The target is Archease domain-containing protein.

Target sequence: MKKNYKFLEHTADLKVQTEGKNLEELFLNVLTAVFEACRPEIKNKKLKFRKINIKAEDLESLLINFLSEVLYLSDINNEIYFKARFDKLTHQELIAEICGYKVERFGLEIKAVTWHDLEIKKQKRKWQATILFDI

Starting minibinder sequence: NSLEELMPQVSDSMSESEAIEAFLAASARQSAREAELRAQGATEAELDEFRRQMEEINERAEDEVIEREARRAQ

Predicted structure:
């Protein structure tokens, strides 16, 4: 059945491109870029730590799941994260502890990470990721 | 004495980023010690007490970092 209406796409997006000499640096740089983009207001520098254990079928899915989880934790706890210790990071598994601060408010709300235009590639001695977020 | 190795190893010369790395490293050592205690037969009550002690150690180290940052801002 044909509809009498059409949904037009009208979204504000944030596109991030980062690099790393290895996967740990790549994931950390994406993490810090995302939470810098939020323009957080930090009043009290009380450290907050969150443990992350994620599995996925491939590296692209792993990055999406990682970013989805940190955005979720950020939203429910009012936190940003800018450091990580990776205990395991393969193409299919990530075990880490992330660290950040509680925020007073976010200057920009990131609603979700998307699969649109997602790209991870290795060029010679570095990794590069391009990721699109709904804002 | 023997608990000192489980504390975050922060120094006055460290940047904020370096101090946070020390906290993350200490967390790894604390998790490893907890796993060791469990393997040696520690009860859940004993593990809960260990976790409480680690929280106390971490809070004291964090308070010292905050106080140091306040002095640097003066």
């Amino acid at each position: 059945m044909k509809k009498n209406y059409k949904f037009l796409e009208h979204t504000a997006d944030l596109k991030v491109q980062t690099e790393g000499k290895n996967l740990e640096e790549l994931f950390l740089n994406v993490l810090t870029a995302v939470f810098e983009a939020c323009r957080p207001e930090i009043k009290n520098k009380k450290l907050k730590f969150r443990k992350i254990n994620i599995k996925a079928e491939d590296l692209e899915s792993l990055l999406i799941n990682f970013l989805s989880e940190v955005l979720y934790l950020s939203d429910i706890n009012n936190e940003i994260y800018f450091k990580a210790r990776f205990d395991k990071l393969t193409h299919q598994e990530l075990i880490a502890e992330i660290c950040g601060y509680k925020v007073e408010r976010f200057g920009l709300e990131i609603k979700a990470v998307t699969w649109h235009d997602l790209e991870i590639k290795k060029q010679k001695r570095k990794w590069q990721a391009t990721i699109l977020f709904d804002i | 004495n023997s608990l000192e190795e489980l504390m975050p190893q922060v120094s006055d010369s460290m940047s904020e980023s370096e101090a946070i790395e020390a906290f993350l490293a200490a967390s790894a050592r604390q998790s490893a010690r907890e796993a060791e205690l469990r393997a040696q037969g520690a009860t859940e009550a004993e593990l809960d007490e260990f976790r409480r002690q680690m929280e106390e150690i971490n809070e004291r180290a964090e308070d010292e970092v905050i106080e140091r940052e306040a002095r640097r801002a003066q």

All structures and binding outcomes here are computational predictions, and none comes from an assay.

## Design 1: E21R/L24I

Judged against the parent (the best design so far, here the starting sequence), the E21R/L24I variant had a looser predicted hold on the target. Binder E21 had formed a salt bridge with target K83, while L24, also on helix 1, lay against the target's strand residues F49, A84, R85, E97 and C99. The variant could not be placed reliably. Arginine may have repelled the lysine, or β-branched isoleucine may have fitted poorly.

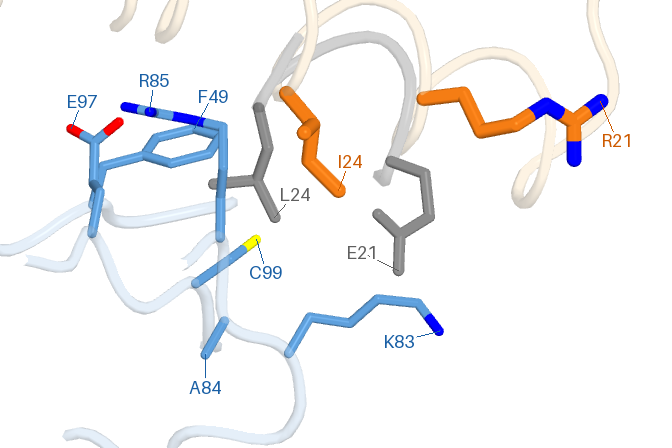
E21R/L24I, with old side chains gray and new ones orange, near target F49, K83, R85 and E97 in blue. Dashes in these pictures mark polar contacts in a single prediction; the text counts only contacts that most of the models share.

## Design 2: S17D/L24E

With S17D/L24E installed, the binder was predicted to be inferior. Binder S17 had hydrogen-bonded to target K83, but no trustworthy complex emerged to show what aspartate did instead. Putting a charge where leucine had covered target F49 and C99 was a plausible cost, though not an isolated one.

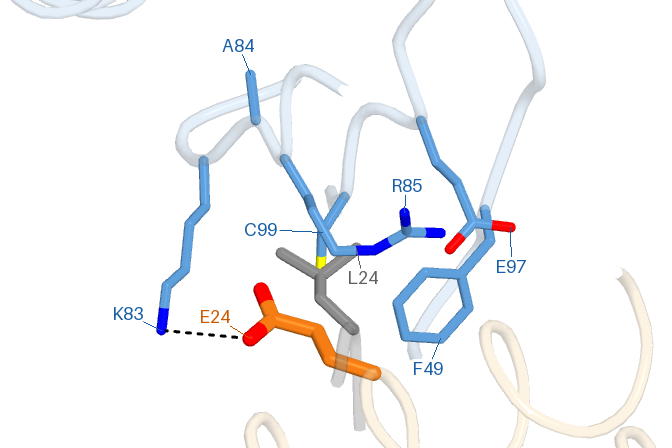
L24E beside target F49, A84, R85, E97 and C99.

## Design 3: A28G/E62N

The A28G/E62N variant, set against the parent, was a stronger binder in the model and became the new parent. Glycine gave up most of alanine's contact with target R85. On binder helix 2, N62 behaved like the glutamate before it, resting against target loop residues K46 and L47 and hydrogen-bonding to the L47 backbone. Nearby, binder E59 gained a salt bridge with target K46, and binder I66 settled against target K45 and K46, suggesting a better-seated helix.

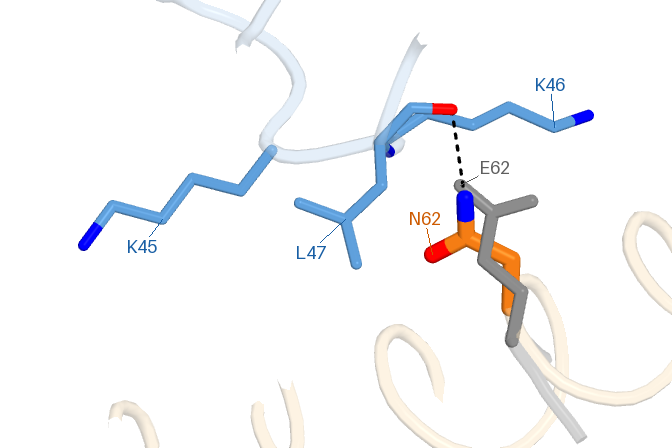
E62N beside target K45, K46 and L47.

## Design 4: L24Q/N62Q

The bottom line on L24Q/N62Q was essentially unaffected predicted binding, and the parent stayed. Binder Q24 kept contact with target F49 and R85, trading other packing for a hydrogen bond to the target's E97 backbone. Binder Q62 lost target K46 but still bonded to the L47 backbone, which may be the more important job of an amide there.

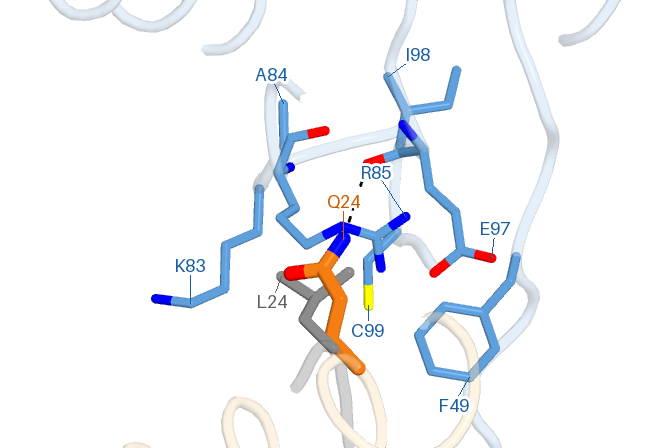
L24Q among target F49, R85, E97 and C99.

## Design 5: S17E

According to the prediction, S17E made the binder no better or worse at holding the target, and it was not kept. The hydrogen bond to target K83 became a salt bridge, and binder E34 paired with target K51, while binder L24 and I66 lost some packing. Surface ion pairs often add little, because water already solvates both partners well.

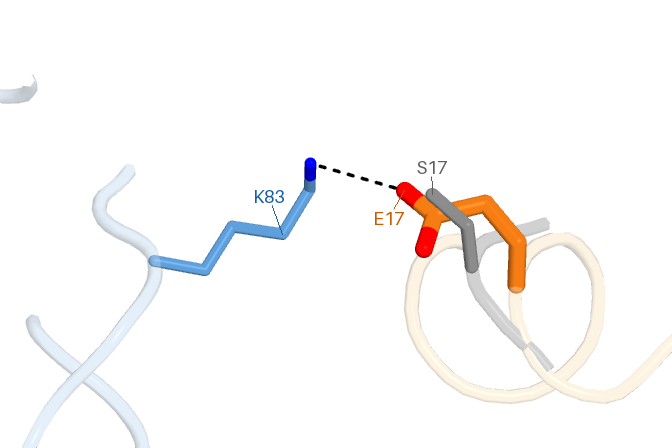
S17E next to target K83.

## Design 6: E21D/D63Y

The E21D/D63Y variant looked likely, as computed, to bind about as tightly as the parent, which was retained. The shorter binder D21 preserved the salt bridge with target K83. Binder D63 had only grazed target K46, and the tyrosine replacing it found no lasting partner on the target.

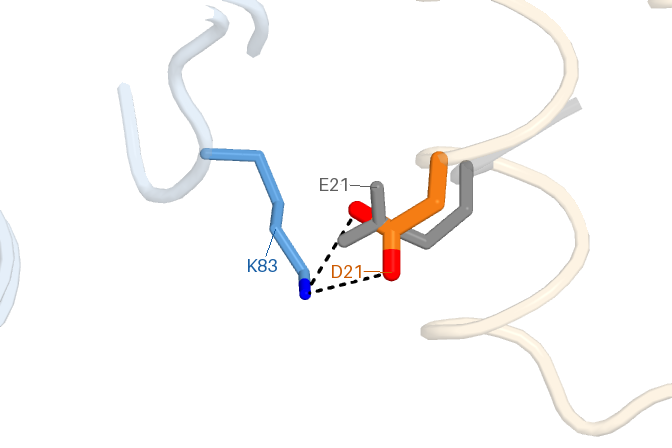
E21D next to target K83.

## Design 7: L24Q/S31Y

Judged against the parent, the predicted hold of L24Q/S31Y was neither firmer nor looser, and the pair was set aside. Binder Q24 kept only target F49, and Y31 leaned on target K51 where serine had hydrogen-bonded to it. Binder E21 lost its bridge to target K83, while binder E59 gained one to target K48. Gains and losses may have cancelled.

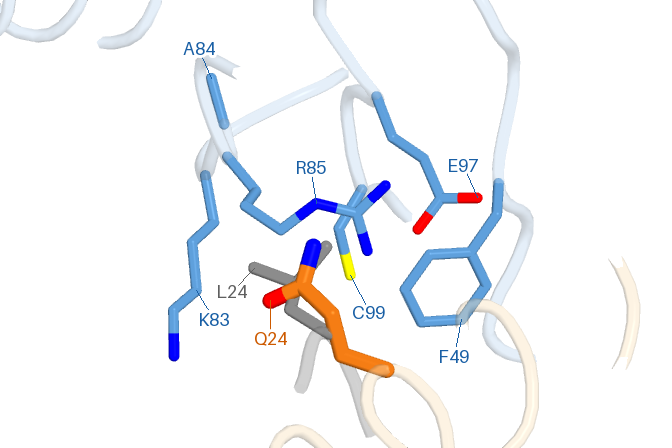
L24Q near target F49, K83, A84 and R85.

## Design 8: G28A

With G28A installed, the binder was predicted to be equivalent, so glycine stayed. Alanine regained its contact with target R85, while binder L24 lost target K83, A84 and C99. Since this variant differed from the start only by E62N, it pointed to that substitution as the main source of the gain in design 3.

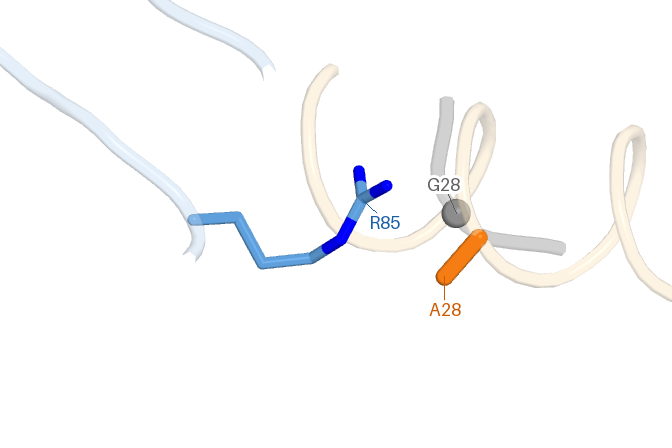
G28A next to target R85.

## Design 9: I20L/I66D

Set against the parent, I20L/I66D was a weaker binder in the model. Binder I20 had nestled against target L47, F82 and K83, and binder I66 against target K45 and K46. The variant's placement was too uncertain to interpret. Leucine's different branching may have spoiled the fit, and aspartate, despite its complementary charge, would cover the lysines' aliphatic stems poorly.

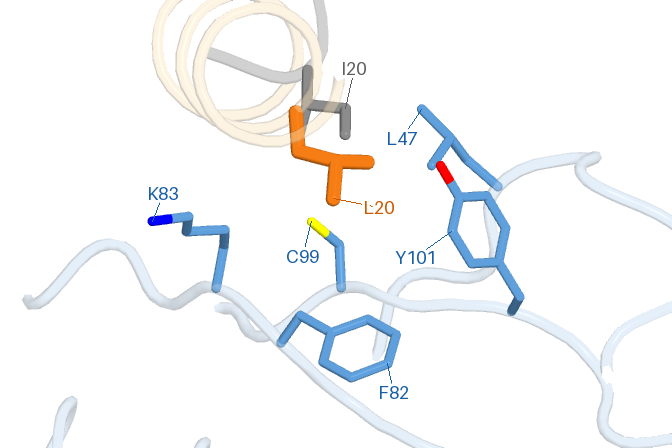
I20L among target L47, F82, K83, C99 and Y101.

## Design 10: E16Q/L24M

For E16Q/L24M, the computed verdict was much the same binding, and neither substitution was carried forward. Binder Q16 kept the hydrogen bond to target Y101 but, being neutral, lost the salt bridge with target K45. Binder M24 covered much the same strand surface as leucine, as might be expected of a flexible hydrophobic side chain of similar size.

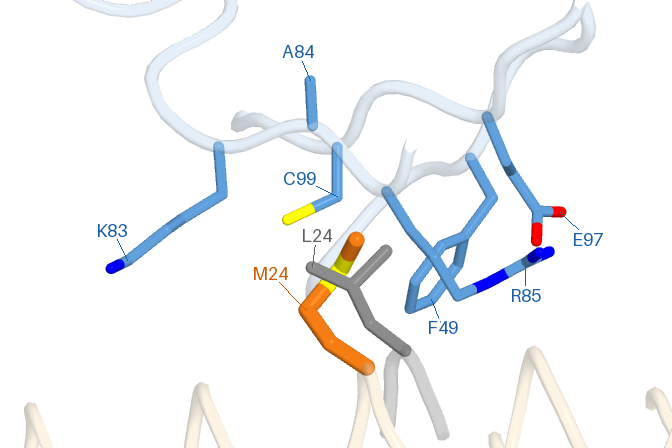
L24M against target F49, K83, A84, R85 and C99.

## Design 11: N62I

According to the prediction, N62I made the binder worse at holding the target. Isoleucine touched target F49 instead of K46 and L47, and the hydrogen bond to the L47 backbone disappeared. Binder E16 and F23 also lost their contacts with that loop. Glutamate, asparagine and glutamine had all made the bond, so the loop probably needed a polar partner here.

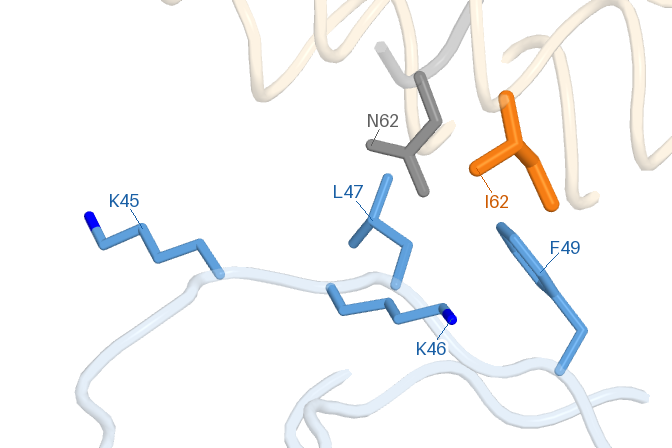
N62I near target K45, K46, L47 and F49.

## Design 12: E21D

Taken alone, E21D was predicted to bind far more tightly than the parent, and it was carried forward. Like glutamate, aspartate lay against target K83 and formed a salt bridge with it. Binder L24 gained target E97, but other contacts were lost, so the contacts did not explain so large a gain. A shorter side chain may sacrifice less freedom on pairing. The contrast with design 6 implied that D63Y had cancelled the benefit.

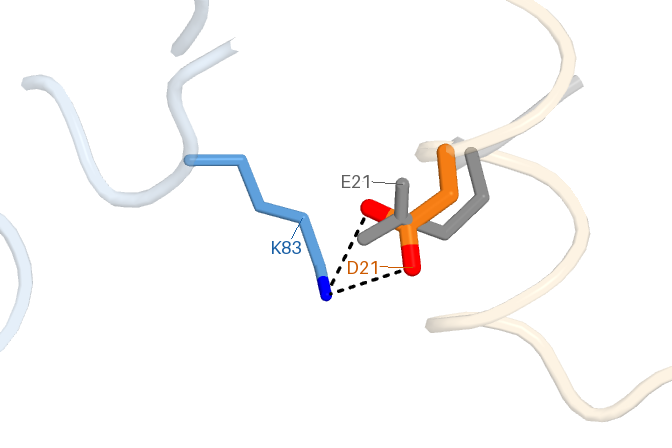
E21D shown with target K83.

## Design 13: D21F/N62I

Judged against the new parent, D21F/N62I had a far looser predicted hold. No dependable binding arrangement was found. The substitutions removed both the charge that paired with target K83 and the amide that bonded to the target's L47 backbone. N62I had already been unfavorable alone, but the share due to D21F remained unknown.

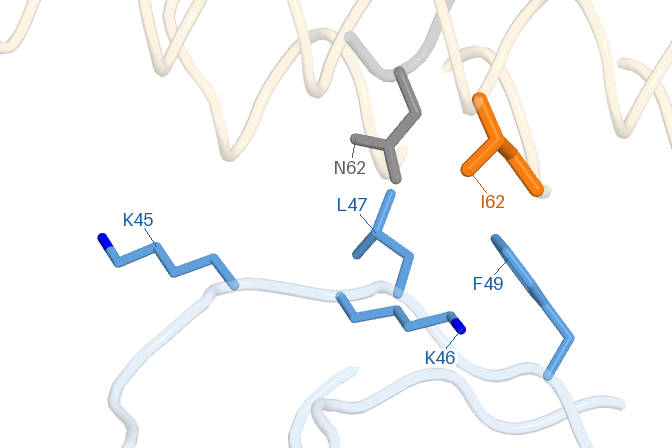
N62I beside target K46, L47 and F49.

## Design 14: S31D

With S31D installed, the binder was predicted to be greatly inferior. Serine's hydrogen bond to target K51 gave way to salt bridges with target K51 and R85, but the carboxylate also sat close to target D87 and E97. Repulsion and the cost of shedding water probably outweighed the new pairs on this patch of mixed charge.

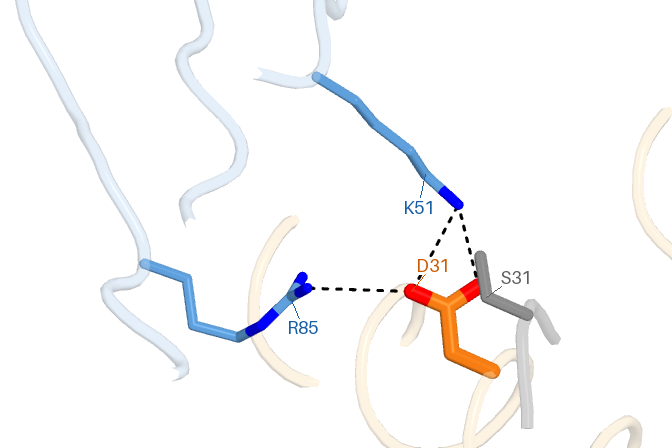
S31D near target K51 and R85.

## Design 15: S17K/D21W

The S17K/D21W variant, set against the parent, was a much weaker binder in the model. Both new side chains touched target K83, but the hydrogen bond and salt bridge to it were gone, and binder K17 brought a positive charge alongside it. Binder L24 also lost target K83 and A84. Bulk apparently could not replace polar complementarity around this lysine.

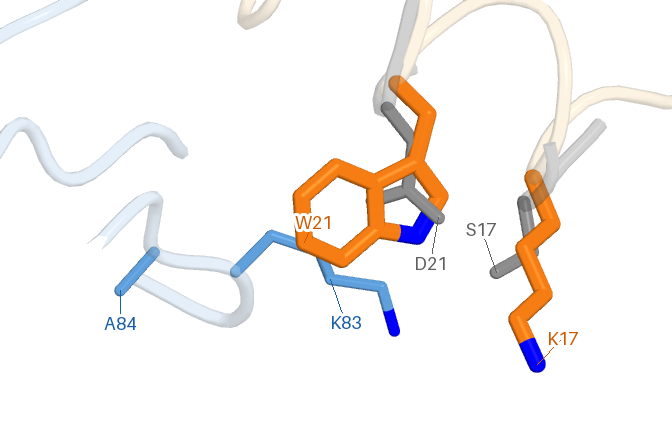
S17K/D21W beside target K83 and A84.

## Design 16: L24M/S31D

The bottom line on L24M/S31D was poorer predicted binding. Binder M24 lacked leucine's contacts with target F49 and K83, while binder D31 again bridged target K51 and R85 close to target D87. Aspartate was the likelier cause, given design 14. It no longer crowded target E97, which may be why this loss was smaller.

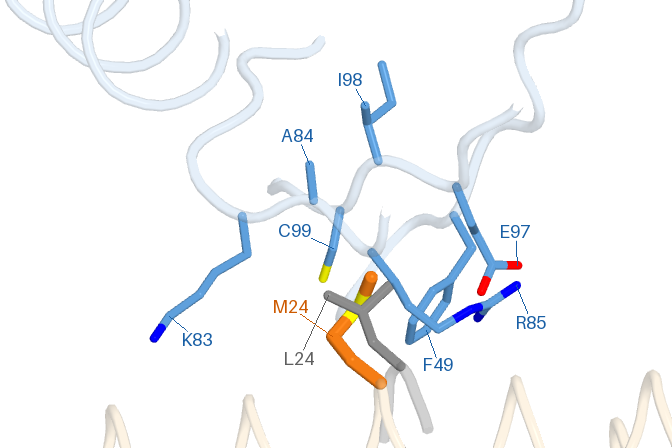
L24M among target F49, A84, R85, E97 and C99.

## Design 17: S17Q/I20F

According to the prediction, S17Q/I20F made the binder far worse at holding the target. The complex could not be modelled with confidence. Binder position 17 had tolerated glutamate, which is close to glutamine in size, so suspicion fell on phenylalanine, perhaps too large for the space beside target L47, F82 and K83.

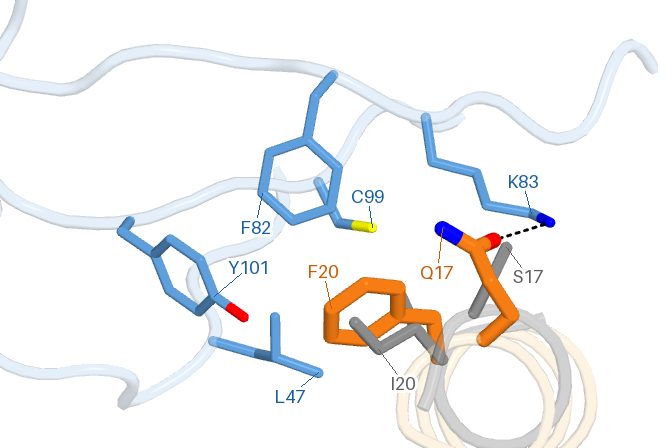
S17Q/I20F near target L47, F82, K83 and Y101.

## Design 18: I66A

Taken alone, I66A was expected to bind less tightly than the parent. Isoleucine had rested on target K45, whereas alanine scarcely reached K45 or K46. Binder S31 also lost its hydrogen bond to target K51, and contacts gained elsewhere did not compensate. The target loop appeared to need a larger nonpolar side chain here.

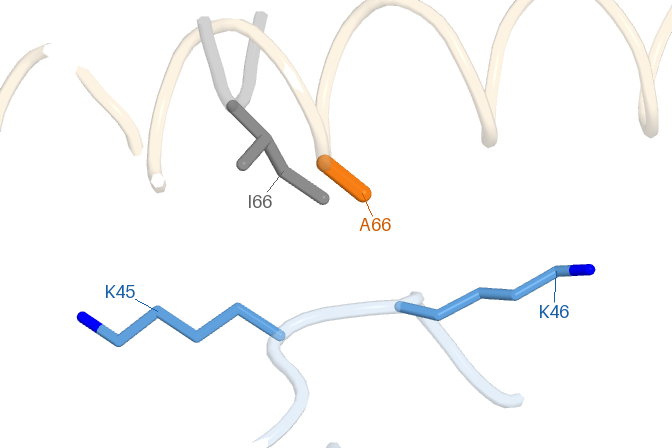
I66A beside target K45 and K46.

## Design 19: S27R/V65L

Judged against the parent, S27R/V65L had a firmer predicted hold, and both substitutions were kept. Binder S27 had hydrogen-bonded to target E97; arginine formed a salt bridge with it and stretched along target F49. Binder V65 had made no steady contact, whereas the longer leucine reached target L47. Either could have supplied the gain, which came despite the loss of the bond between binder S31 and target K51.

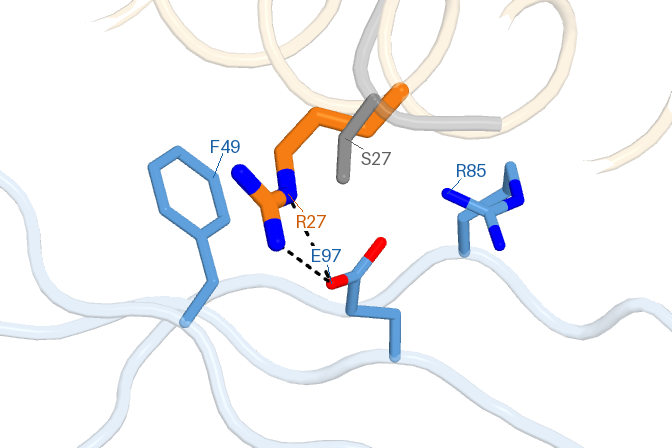
S27R near target F49, R85 and E97.

## The resulting binder

Design 19 was the best overall, carrying E21D/S27R/A28G/E62N/V65L. It was predicted to bind far better than the start, with a confidently modelled interface.

Final sequence: NSLEELMPQVSDSMSESEAIDAFLAARGRQSAREAELRAQGATEAELDEFRRQMEEINERANDELIEREARRAQ

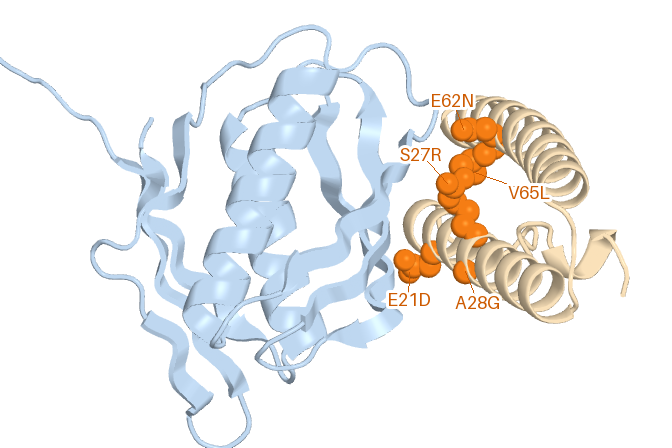
The final complex, with the target pale blue, the binder pale orange and side chains that differ from the start as orange spheres.

The predictions favored a nonpolar center on binder helix 1, with I20, F23 and L24 covering target L47, F49, F82 and the neighboring strand surface. Position 24 tolerated methionine or glutamine in some pairings. Around that center, they favored a short acid at binder position 21 and a hydrogen-bonding partner at 17, both facing target K83. On helix 2, they favored asparagine at 62 for the target's L47 backbone and a bulky aliphatic residue at 66. Binder R27 and L65, reaching target E97 and L47, were supported as a pair, and binder E16 and E59 met the charges of target K45 and K46.

The predictions argued against aspartate at binder position 31, isoleucine at 62, tyrosine at 63 and alanine at 66. On evidence from paired substitutions only, they also discouraged replacing binder I20, putting glutamate or isoleucine at 24, and bringing positive or aromatic side chains up against target K83.